The target was lactoylglutathione lyase from Bacillota: MGIIDGKTICQVALVVKDLDKTVEEYAKLFGVPKPEAFRVPEESVAHTQFKGAPSKTRARLAVFDLGQVVLEITEPDEEPSSWKDFLEKNGDGIHHIAFMTDDRDAAVKYFEKNDMPVRHYGEYEGGNYTVFDSKEKLGTFVQVKYEPKK

The starting design was a 93-residue minibinder: GFLGELSPEGREVKRKELRPTGRNDKLMQRILDELAKDPALRAHREALRRAYEAFARDPQDDAAGDALLEALRKAAEKNVDVRNLTAPFFYNP

Computed backbone of the complex, before any changes:
């Protein structure tokens, strides 16, 4: 059994300069209402880390539930983050693909052993997400989401 | 999951975010209008409308806030366009 057991991408995530414009274009493309934009959780909940340093980022995002996968679109703010770093270096683009994991510690060990250390970490109510520095080896950043059972 | 369950602490945070403002009133109206497009969701629309009105009368009433969150969740379960509109309250990055 591999480190990514389910083999189902739960999220494809873009980083863009102009969230409102991009979301409007996707709403037109899909023929659906424009989703409501919101921000990542406040620092006291998110405990965001970028390259090992705390960040107060309140990046904006909007989402389209496409059934088997969520399209997430993020506009970074001025605070350090994987999203801001990506945007500055690449412009608008696909930032990561995401998978659920039942064992975050094992995933972190595997990626670190393979020279893909944690790049960005954040928490949310009931779980966390970890973005690995995987673009060179895997073609994009890989994110794992971990939601412990109650 | 897109519509993950909230803990009591998480619900408290979301109740505060749902308090009546011009922006939240407009968002609720957008959700109600979306539900109105499908006659099969009339009961969900009416339940949501009543829950928001009750919460607006006393935004400090935790039970009213919880009822509003539940009405939003049930509506979002039935309709993907509503679900996307409710993401600020239920979606985990």

The site combined hydrophobic strand residues of the target (L61, V63, F64 and V70) with a loop running from V32 to F38. The target also presented the acidic E36 and D65, the polar Q11 and E72, and a patch formed by Y124, Y129 and K145. All structures and binding outcomes described here came from computation, and none from experiment. Each round was compared with the current lead, initially the starting design.

The first round made N92Y in the binder's C-terminal loop, where N92 lay against target Y124 and hydrogen-bonded through its backbone to K145. Predicted binding moved neither up nor down, and the change was dropped. The tyrosine still met Y124, but the K145 bond disappeared, as did a salt bridge between binder R23 and target E36.

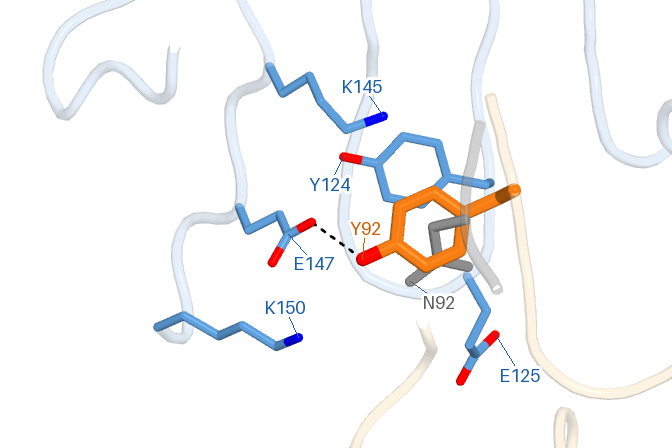
N92Y is shown with the old side chain in gray, the new one in orange, and target Y124, E125, K145, E147 and K150 in blue. Dashes in these pictures mark polar contacts in a single prediction; the text goes by what most predictions agree on, which may be fewer bonds.

L6M altered a binder loop residue that only grazed target E125. It was a neutral change for modelled binding and was not kept. Methionine remained just as marginal, probably leaving little to gain from exchanging one hydrophobic side chain for another.

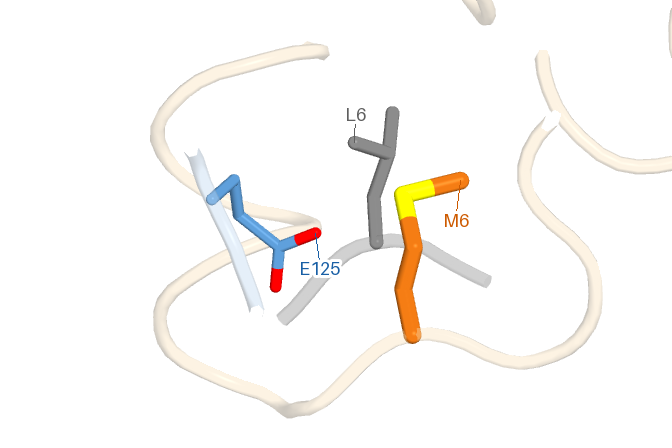
L6M is shown beside target E125.

R23K and L27N came together in the binder's second helix. R23 formed a salt bridge with target E36 and a hydrogen bond to the A37 backbone, while L27 rested against E36. In silico, the pair lowered affinity, and it was discarded. No reliable binding pose emerged, so the new contacts were unknown. Lysine offers fewer hydrogen-bond donors than arginine, and asparagine less nonpolar surface than leucine, but neither change could be blamed individually.

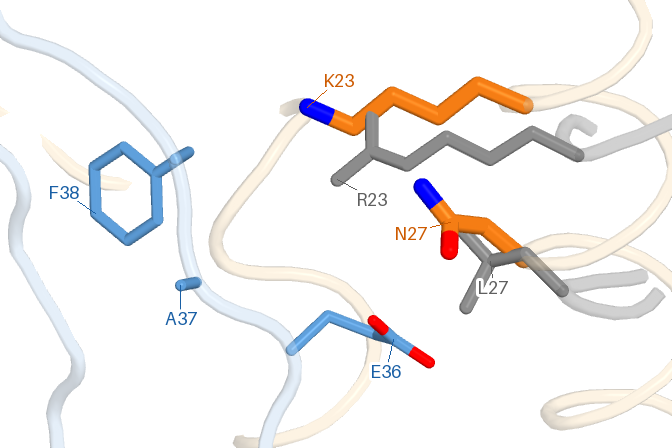
R23K and L27N are shown with target E36, A37 and F38.

F2A removed a ring in the binder's N-terminal loop that lay across target V63, D65 and V70. The binder was predicted to grip about as well as before, and F2 stayed. Alanine made no consistent contact, suggesting that the ring contributed little net benefit in this design.

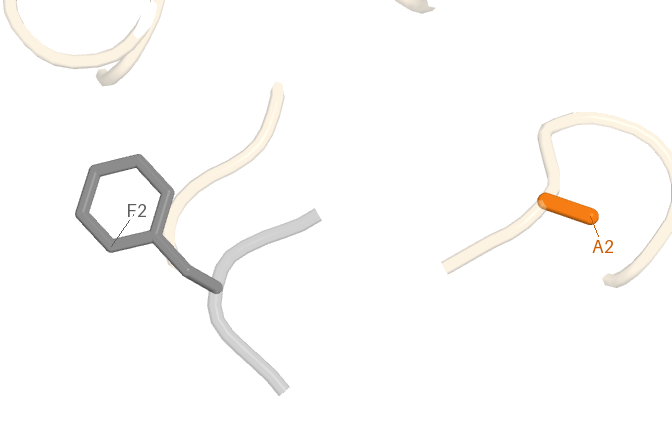
F2A is shown with the old binder laid onto the new pose and no target residue near enough to draw.

A87N changed a residue of the binder's fifth helix that touched target F38. Per the model, binding held level, so the current lead stood. Asparagine kept that contact and hydrogen-bonded to the target's V63 backbone, while binder N84 gained contacts with target P35 and E36. However, binder F2 lost target V63 and binder Y91 lost target L61, so gains and losses may have cancelled.

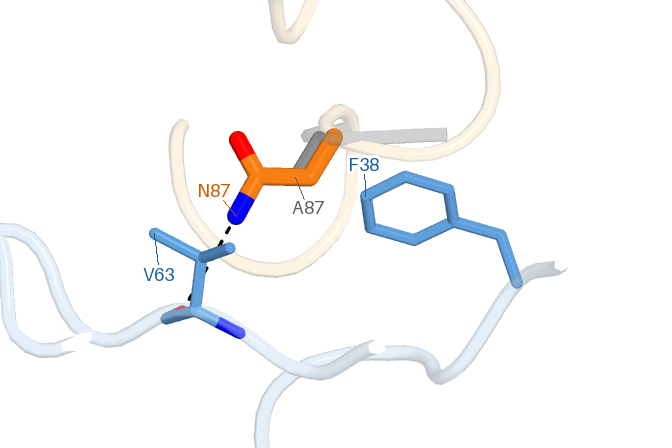
A87N is shown with target F38 and V63.

The next round paired E5P, at a binder loop position with no stable target contact, with D81N, where the aspartate sat against target P33. Together they were an improvement for predicted binding, and both entered the current lead. P5 remained out of steady contact, and N81 still met P33. Proline may have stiffened the loop, or a neutral amide may have suited the nonpolar ring of P33 better than a charge did. The contacts did not settle which change mattered.

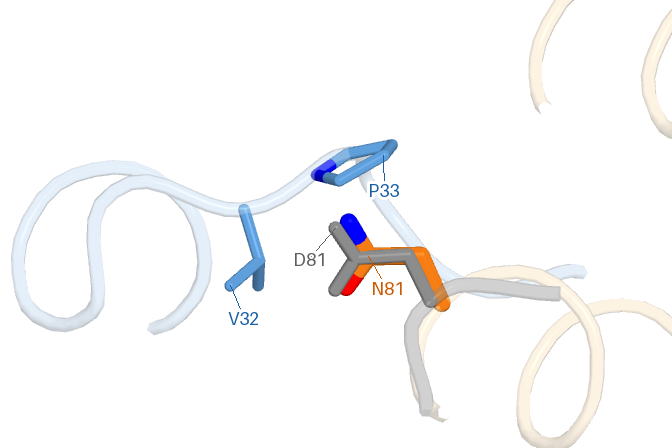
D81N is shown with target V32 and P33.

L85M replaced a leucine in the fifth helix that only brushed target K34, P35 and E36. Computed affinity rose, and the change was carried forward. Methionine settled against target P33, while binder N84 gained contact with P35 and a backbone-to-backbone hydrogen bond with E36. Binder P93 also picked up contact with target Y124. The flexible, unbranched side chain probably let the helix sit more snugly along the target loop.

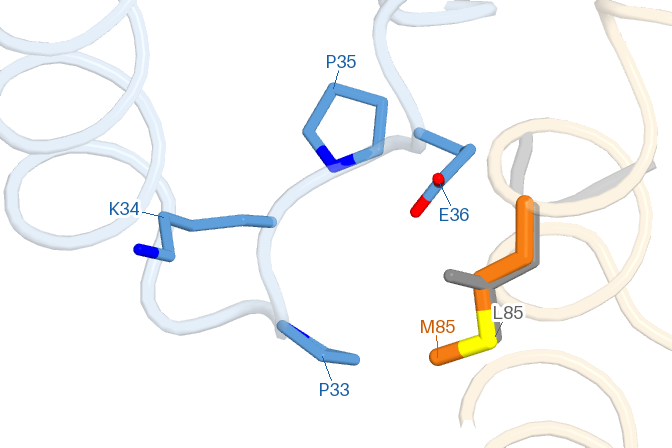
L85M is shown with target P33, K34, P35 and E36.

E53A removed a charge from the binder's third helix, at a position with no lasting target contact. The modelled grip was about the same, and E53 was retained. Alanine likewise made no steady contact, as expected away from the interface.

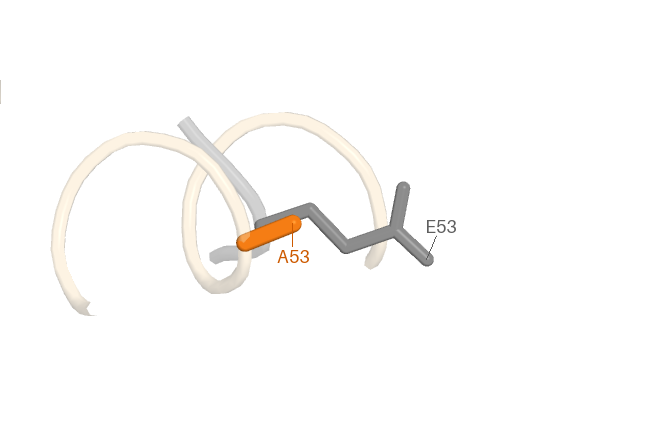
E53A is shown with no target residue close enough to draw.

N92R returned to the binder asparagine that touched target Y124 and bonded to K145. Predicted binding moved neither way, and the change was set aside. Arginine preserved those contacts and added a hydrogen bond to the target's E125 backbone and a salt bridge with E147. The cost of ordering and desolvating a long, charged side chain may have offset these additions.

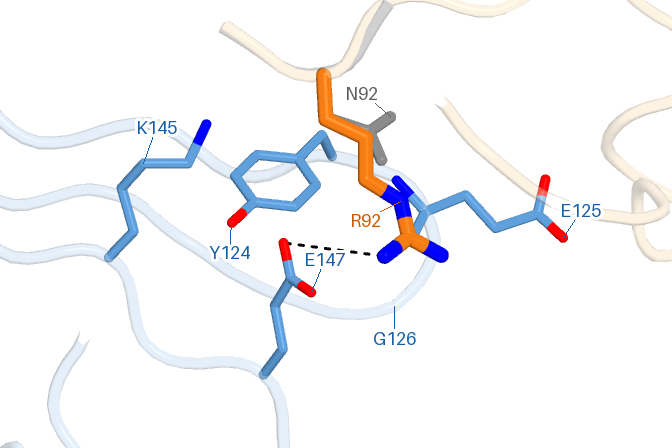
N92R is shown with target Y124, E125, G126, K145 and E147.

E34K reversed a charge in the binder's second helix, where the glutamate scarcely reached target P33. This was a large setback for predicted binding and was rejected. The lysine pressed against P33, but binder N84 lost its backbone bond to target E36, and binder Y91 no longer packed against target E72. The new side chain may have displaced the binder, perhaps helped by repulsion from the target's own K34.

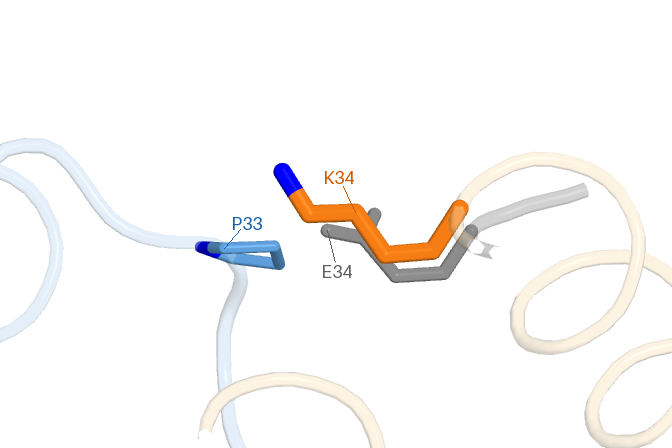
Binder E34K is shown beside target P33.

R83E altered a fifth-helix arginine that lay against target D65 and formed a salt bridge with it. In silico, affinity fell, so R83 stayed. Glutamate still touched D65, but now placed like charges close together, the likely cause of the loss. The backbone bond from binder N84 to target E36 and the packing of binder Y91 against target E72 again disappeared.

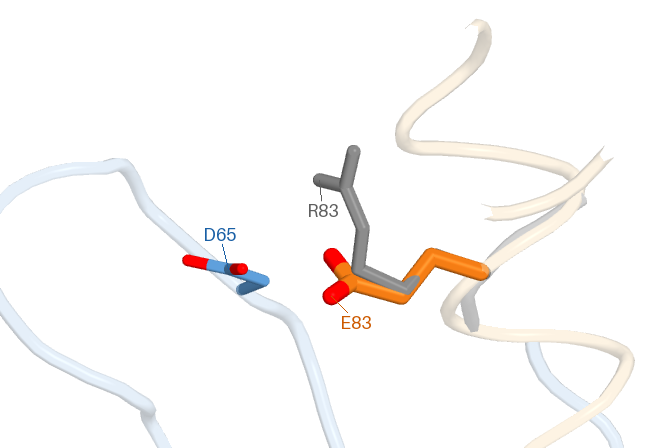
R83E is shown with target D65.

F2L put an aliphatic side chain in place of the binder phenylalanine, which in the current lead touched target V63 and D65. The predicted grip was much the same, and the change was not adopted. Leucine kept those contacts and also reached V70, suggesting that an aromatic ring was unnecessary here.

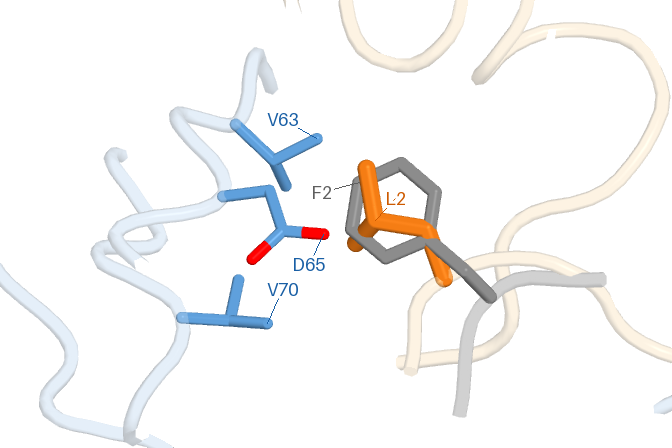
F2L is shown with target V63, D65 and V70.

N84L replaced a fifth-helix asparagine that nestled against target P35 and F64, hydrogen-bonded to the D65 backbone and bonded through its own backbone to that of E36. Per the model, binding moved sharply downward, and N84 was kept. The variant could not be placed on the target with confidence. Leucine is similar in size but has no amide, so the loss of hydrogen bonding was a plausible cause.

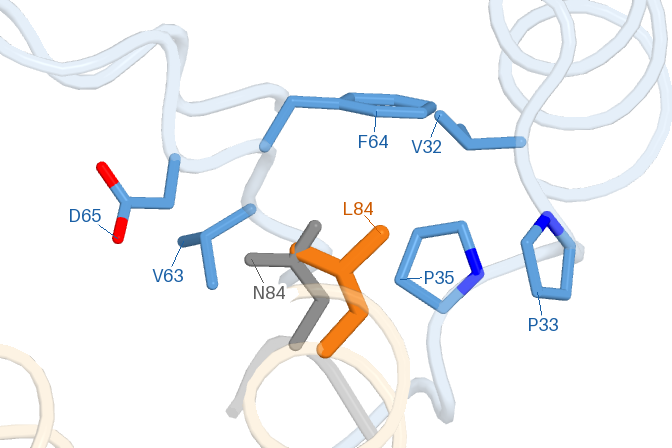
N84L is shown with target V32, P33, P35, V63, F64 and D65.

F2A and M85L were then combined, altering the binder residue that touched target V63 and D65 and the one that leaned on P33. The pair was a setback for computed binding and was dropped. Alanine had no stable contact, leucine merely skimmed target K34 and E36, and binder N84 lost its backbone bond to E36. Since F2A alone had been neutral and L85M favorable, the return to leucine was the likelier cause, although F2A had been tested in an earlier background.

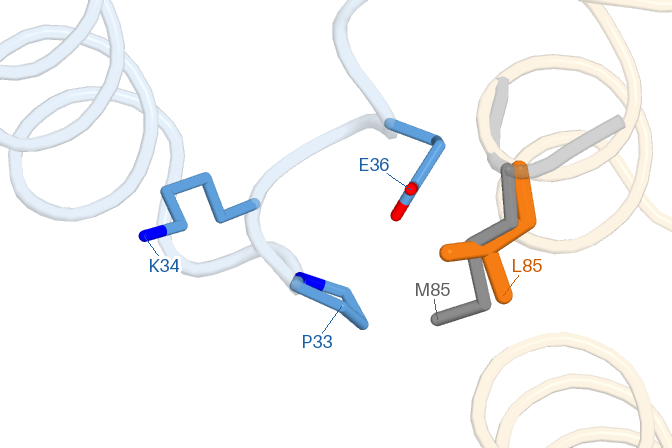
M85L is shown with target P33, K34 and E36.

F2M again changed the binder phenylalanine lying against target V63 and D65. It raised the expected affinity and joined the current lead. Methionine touched V63, D65 and V70, just as leucine had without benefit, so the contacts alone did not explain the gain. Its flexibility may have allowed a closer fit to the strands.

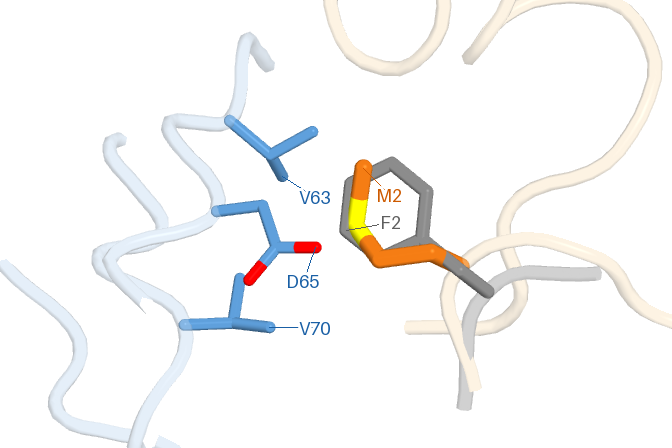
F2M is shown with target V63, D65 and V70.

N84S shortened the binder asparagine that linked target P35 and E36 with F64 and D65. The binder was predicted to grip far worse, and the change was discarded. Serine retained a hydrogen bond to the D65 backbone but lost P35, F64 and the E36 backbone bond. New packing of binder E34, N81 and R83 against target P33, V32 and D65, respectively, did not compensate. Taken with N84L, this suggested that the position needed both the polarity and the reach of asparagine.

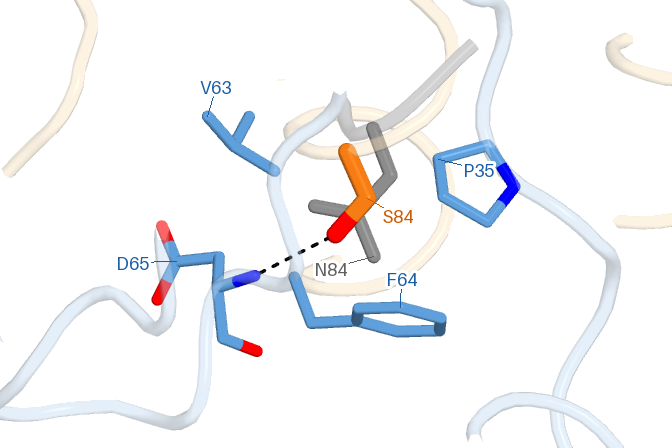
N84S is shown with target P35, V63, F64 and D65.

The best design carried F2M, E5P, D81N and L85M, had a confidently modelled interface, and was predicted to bind far better than the start: GMLGPLSPEGREVKRKELRPTGRNDKLMQRILDELAKDPALRAHREALRRAYEAFARDPQDDAAGDALLEALRKAAEKNVNVRNMTAPFFYNP

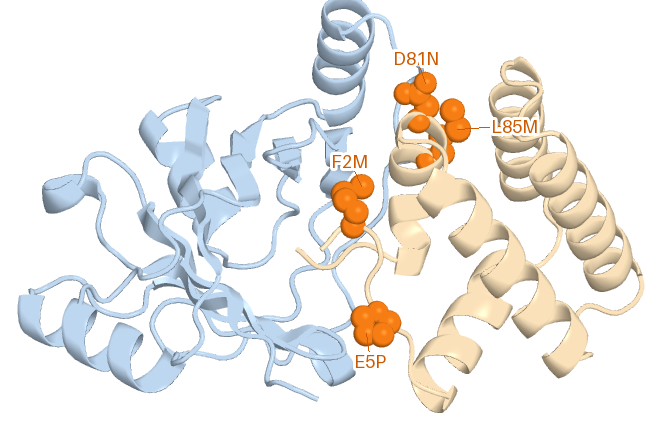
The final complex is shown with the target in pale blue, the binder in pale orange, and the side chains that differ from the start as orange spheres.

The predictions favored a binder whose fifth helix joined the target's loop to its strands, with asparagine at position 84 reaching the backbone of both. They favored methionine at 85 against target P33, arginine at 83 opposite D65, and methionine at 2 over V63 and V70. Binder N81 and P5 were supported only as a pair, as was keeping R23 and L27 beside target E36. Binder R30 also paired with E36, P88 and Y91 covered target F38, Y91 hydrogen-bonded to target Q11 and E72, and P93 met target Y124 and Y129, though these binder positions were never varied. The changes to avoid were a nonpolar or shorter side chain at binder position 84, an acid at 83 and lysine at 34. Extra polar contacts from positions 87 and 92 brought no predicted gain.